The target is an ABM domain-containing protein.

Target sequence: MIGVLVTFTQNEKFDRSTLAGIASELRGPFEGMAGLRFKSFMLDEDGVQARNFYVWDDEEKGRSFFTKELVDKVTGVYGVPPTIEYLDIVGFVDNSGT

Starting nanobody sequence: QLQLQESGPGLVKPSETLSLTCTVSGGSISSRLYRWGWIRQPPGKGLEWIGHIHFLGITQYNPSLENRVTISVDTSKNQFSLKLSSVTAADTAVYYCARGRSSSRDYDDFDYRGQGTLVTVSS

Every structure and every effect on binding described here is computed rather than measured.

## Step 1: R32Y, L56D, S102R, R105I

With the replacements R32Y, L56D, S102R and R105I (numbered sequentially along the chain), the binder scores far below the starting design, our first reference. The variant cannot be placed reliably on the target. In the reference, binder R32 and R105 form salt bridges with target E25 and E31, and binder L56 lies against target L26, F30 and L70. Removing those bridges and putting a charge in a nonpolar patch could both be costly.

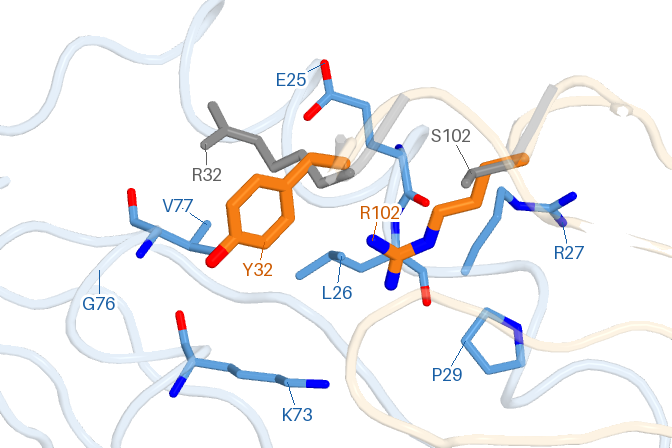
R32Y and S102R overlaid on the earlier pose, with old side chains gray, new ones orange and target residues, including E25 and V77, blue. Each close-up shows one of several predicted models, with close polar atoms joined by dashes; a bond that most other predictions lack is treated as absent in the text.

## Step 2: H54Q

H54Q, in CDR2, sharply lowers predicted affinity. The histidine rests against target G28 and P29, whereas glutamine yields no dependable pose. A flat ring probably fits this stretch of helix better than a flexible amide.

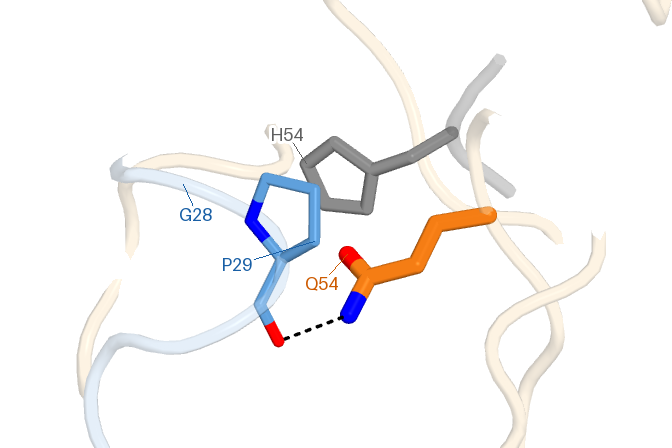
H54Q beside target G28 and P29.

## Step 3: F55W

Predicted binding is essentially unchanged by F55W in CDR2, and the reference keeps F55. Tryptophan retains the backbone hydrogen bond to target K73 and the contact with V77. Packing against target K73 is lost, as are some contacts made by other binder residues, so the larger ring seems tolerated without offering an advantage.

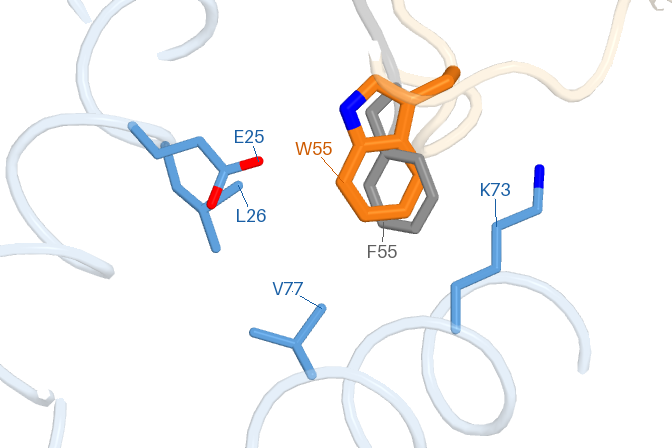
F55W with target E25, L26, K73 and V77.

## Step 4: S103D, S104D

Predicted affinity increases with S103D and S104D in CDR3, and this design becomes the reference. Binder D103 still touches target S24 and adds a backbone hydrogen bond to R27, while binder D104 has no lasting contact. Binder H54 trades target G28 for L26 and a hydrogen bond to the E25 backbone, and binder Q60 loses its bond to target E31. Neither replacement can be credited separately.

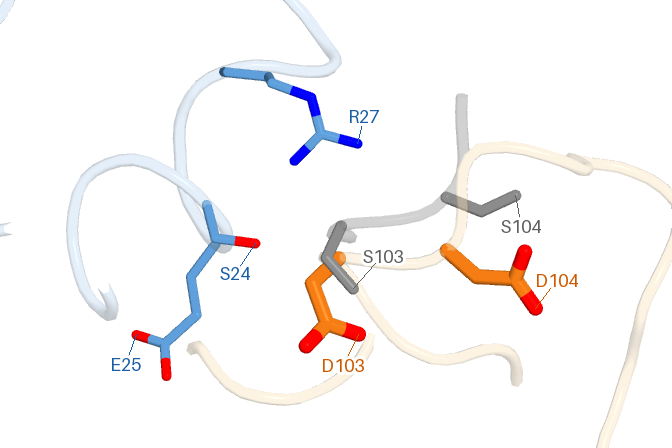
S103D and S104D near target S24, E25 and R27.

## Step 5: I58Y, S102R, D103L, R105E

Together, I58Y, S102R, D103L and R105E greatly reduce predicted binding, leaving no trustworthy model of the complex. Binder I58 normally sits among target P29, F30, M33 and F65, where tyrosine may be too bulky. R105E also turns the salt-bridge partner of target E31 into a like charge. The individual effects cannot be separated.

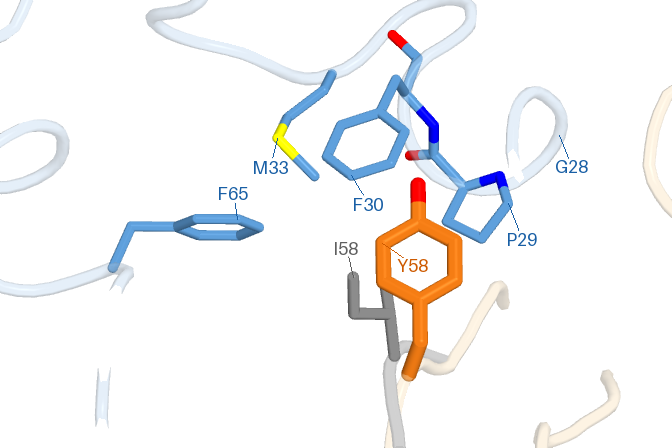
I58Y overlaid on the earlier pose, among target P29, F30, M33 and F65.

## Step 6: H54F, F55Q, I58V, D103Y

The variant carrying H54F, F55Q, I58V and D103Y scores far below the reference, and its placement is uncertain. Phenylalanine cannot reproduce a histidine side-chain hydrogen bond to the target E25 backbone. F55Q and I58V remove nonpolar surface that faced target V77 and the patch around M33, so several losses may add up.

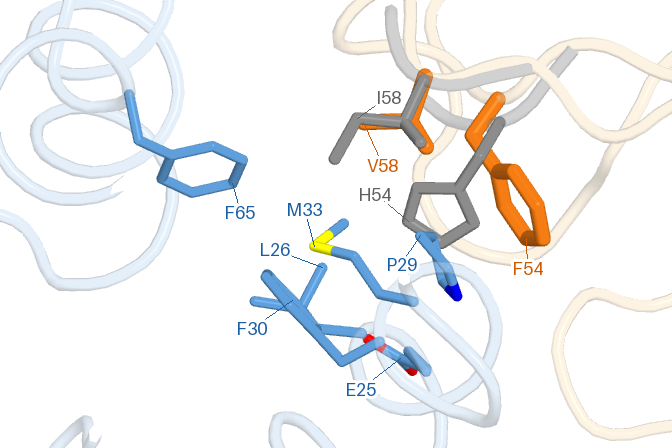
H54F and I58V overlaid on the earlier pose, near target E25, P29, M33 and F65.

## Step 7: D103T, R105W

Predicted affinity is much lower after D103T and R105W, and no reliable pose emerges. Binder R105 lies against target R27, despite their like charges, and pairs with target E31. Losing that salt bridge is a plausible cause, although threonine could also disturb the contacts with target S24 and R27.

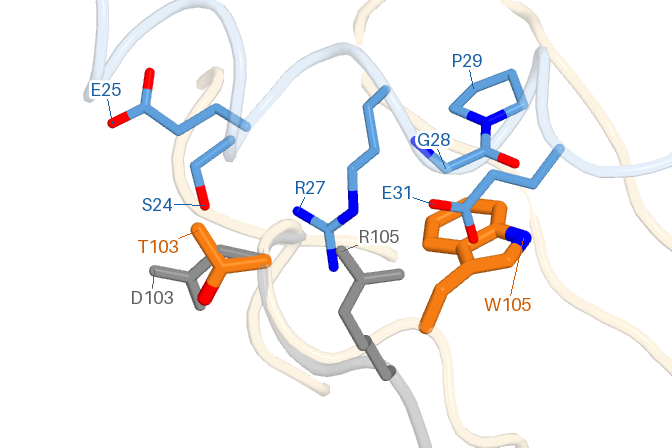
R105W and D103T overlaid on the earlier pose, near target S24, R27 and E31.

## Step 8: Q60H

Q60H, in CDR2, reduces predicted binding. Glutamine hydrogen-bonds to the backbone of target G28, while histidine only leans on P29. Binder L56 also loses contact with target L26 and F30, suggesting that the ring alters how the loop sits.

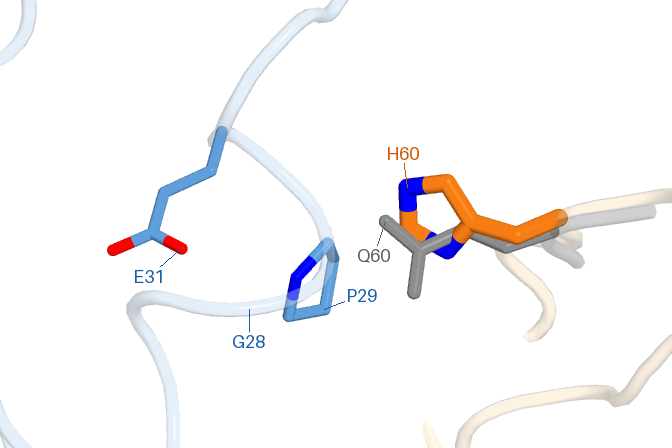
Q60H beside target G28, P29 and E31.

## Step 9: F55I

With F55I, predicted affinity decreases. The backbone hydrogen bond to target K73 survives, but the packing against K73 and V77 disappears, and binder H54 loses its bond to target E25. The shorter, branched side chain probably cannot reach the surface that the ring covers.

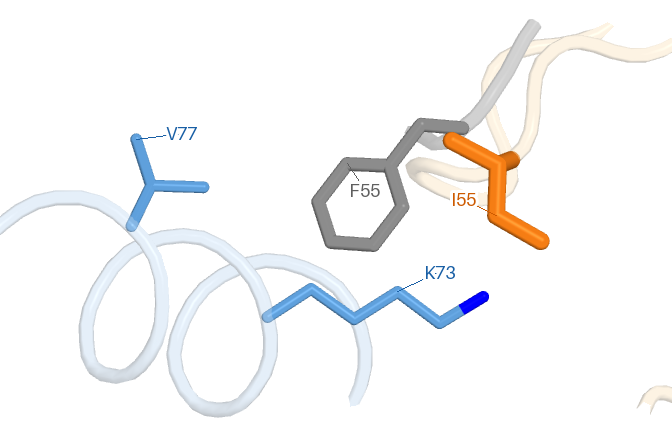
F55I beside target K73 and V77.

## Step 10: Q60W

Q60W scores below the reference. Tryptophan spreads over target P29, E31, G32 and M33, bonding to the backbone of P29 in place of G28. Meanwhile, binder H54 and D103 lose their hydrogen bonds to target E25 and R27, though binder S102 gains one to E25. The broader local contact may come at the expense of the fit elsewhere.

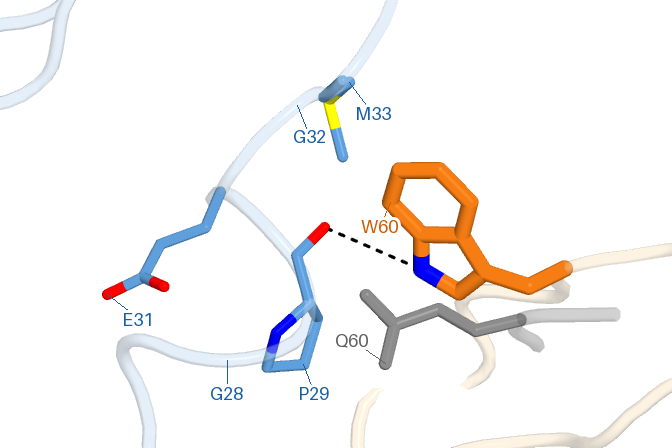
Q60W with target P29, E31, G32 and M33.

## Step 11: F55Y

Predicted binding is reduced by F55Y. Tyrosine keeps the interactions with target K73 but loses V77, perhaps because its hydroxyl suits that nonpolar surface poorly. Tryptophan holds on to V77 and is tolerated, while isoleucine and tyrosine do not, which points to this contact as the important one.

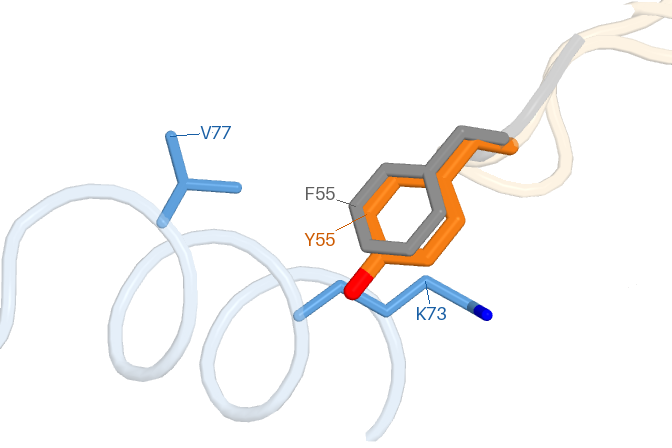
F55Y beside target K73 and V77.

## Step 12: R32I, L33Y, Q60K, D103S

Combining R32I, L33Y, Q60K and D103S makes predicted affinity much lower, with no convincing pose. In the reference, CDR1 residues R32 and L33 both meet target E25. Surrounding that carboxylate with bulky, uncharged side chains may be unfavorable, but this step cannot assign blame to any one replacement.

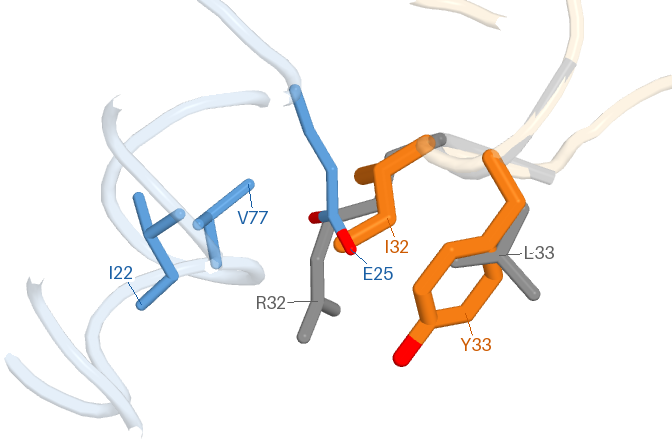
R32I and L33Y overlaid on the earlier pose, near target I22, E25 and V77.

## Step 13: Q60K

On its own, Q60K improves predicted binding and enters the reference. Lysine keeps the hydrogen bond to the target G28 backbone, adds one to the E31 backbone and touches P29. Its slender, positively charged side chain plausibly suits backbone carbonyls beside an acidic residue. A useful replacement can therefore be hidden in a poor combination, as in step 12.

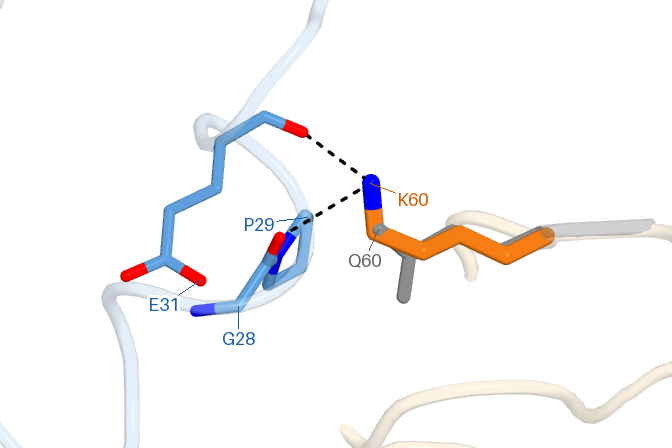
Q60K beside target G28, P29 and E31.

## Step 14: F55Y, L56V

Predicted affinity decreases steeply with F55Y and L56V, and the complex cannot be modelled with confidence. F55Y alone carries a smaller penalty, albeit in the previous reference. Valine probably adds to it by falling short of target L26, F30 and L70, which leucine reaches.

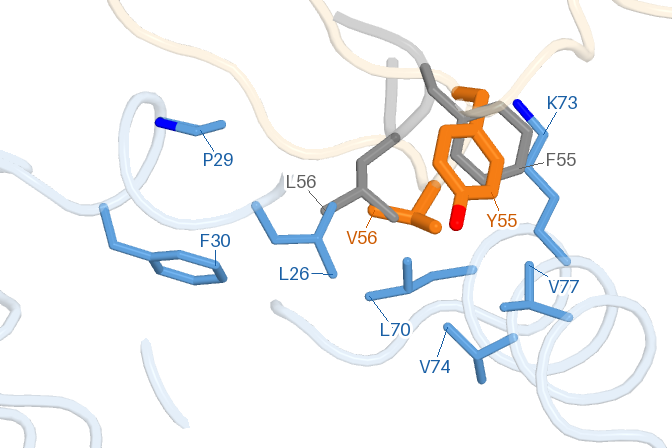
L56V and F55Y among target L26, F30, L70, K73 and V77.

## Step 15: K60Q, D103S, D106N, Y107R

A design with K60Q, D103S, D106N and Y107R scores below the reference. The contacts do not explain why: glutamine bonds to the backbone of target G28, P29 and E31, serine still touches target S24, and binder positions 106 and 107 make no stable contact before or after. Losing the lysine's charge would be consistent with step 13.

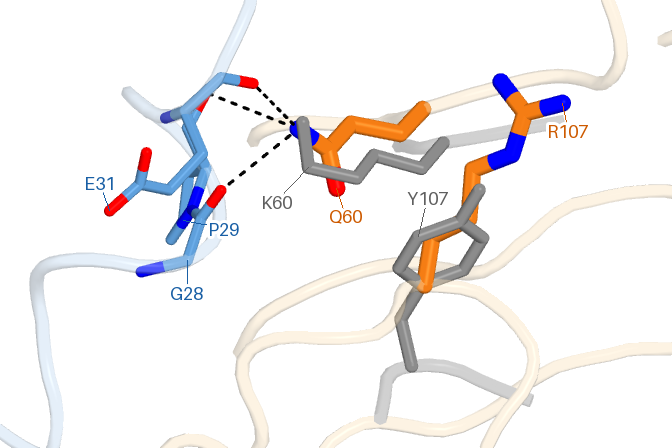
K60Q and Y107R with target G28, P29 and E31.

## Step 16: R32S, D103S, D108G, D109A

With R32S, D103S, D108G and D109A, predicted affinity is higher, and all four pass into the reference. Binder S32 hydrogen-bonds to target E25, replacing the arginine's salt bridge and its packing against E25 and V77. Binder L33 regains contact with target E25, and binder S103 restores a backbone bond to target R27 that had lapsed. Binder positions 108 and 109 have no steady contact, so any contribution is presumably through loop shape or net charge.

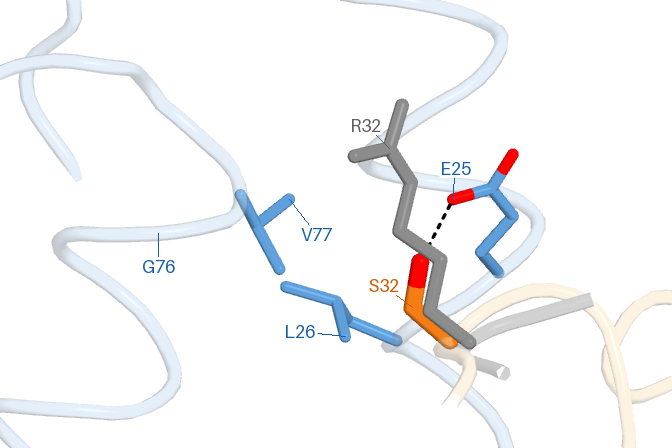
R32S near target E25, L26, G76 and V77.

## Step 17: D104G

D104G greatly reduces predicted binding. The aspartate only grazes target R27, yet with glycine in its place, binder S103 loses its hydrogen bond to R27 and binder R105 no longer rests against it. Aspartate may hold CDR3 in shape or offset the neighboring positive charges.

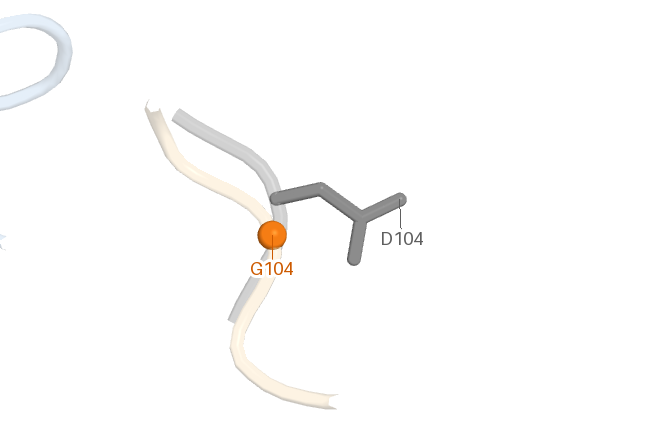
D104G, with no target residue close enough to draw.

## Step 18: I29T

I29T, in CDR1, leaves predicted binding about the same and is not carried forward. Neither side chain makes lasting contact with the target, which fits the neutral result.

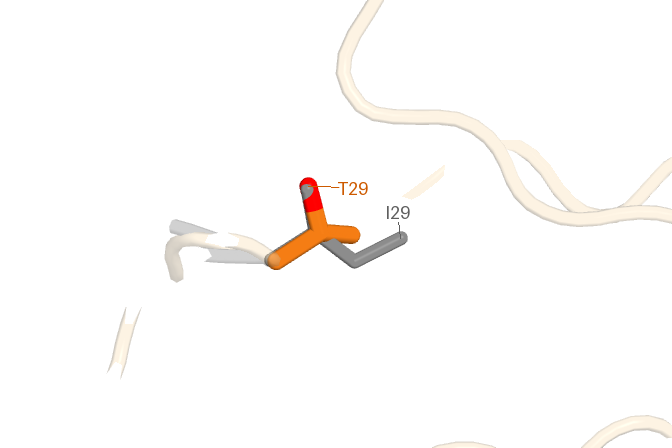
I29T, with no target residue near enough to show.

## What the target wants

The best design is the reference from step 16, which scores far above the start and differs from it by R32S, Q60K, S104D, D108G and D109A.

Final sequence: QLQLQESGPGLVKPSETLSLTCTVSGGSISSSLYRWGWIRQPPGKGLEWIGHIHFLGITKYNPSLENRVTISVDTSKNQFSLKLSSVTAADTAVYYCARGRSSDRDYGAFDYRGQGTLVTVSS

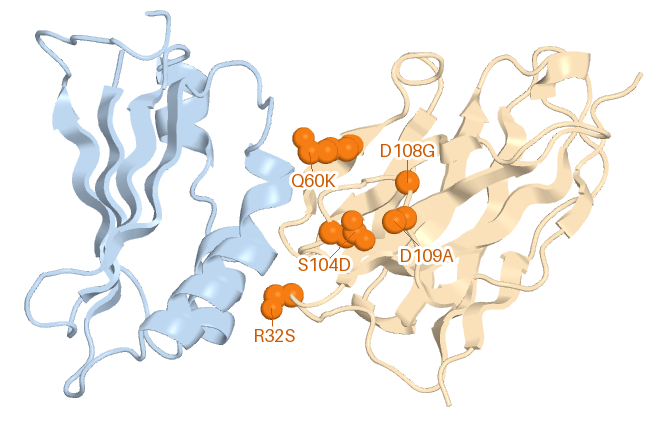
The final complex, with the target pale blue, the binder pale orange and side chains that differ from the start as orange spheres.

The predictions favor an interface built around CDR2. Binder H54 supplies a ring that covers target L26 and P29 and bonds to the E25 backbone. Binder position 55 needs an aromatic side chain that reaches target V77, either phenylalanine or tryptophan. Binder L56 and I58 cover the nonpolar patch of target L26, F30, M33 and F65, although neither is tested alone. At binder position 60, lysine is preferred for reaching the backbone of target G28 and E31.

Around this core, the predictions favor polar partners: binder S32 for target E25, binder S103 for target R27, and binder R105 for target E31, with D104 apparently supporting CDR3. They disfavor glutamine at binder position 54, isoleucine or tyrosine at 55, histidine or tryptophan at 60, and glycine at 104, as well as the combinations that replace L56, I58 or R105.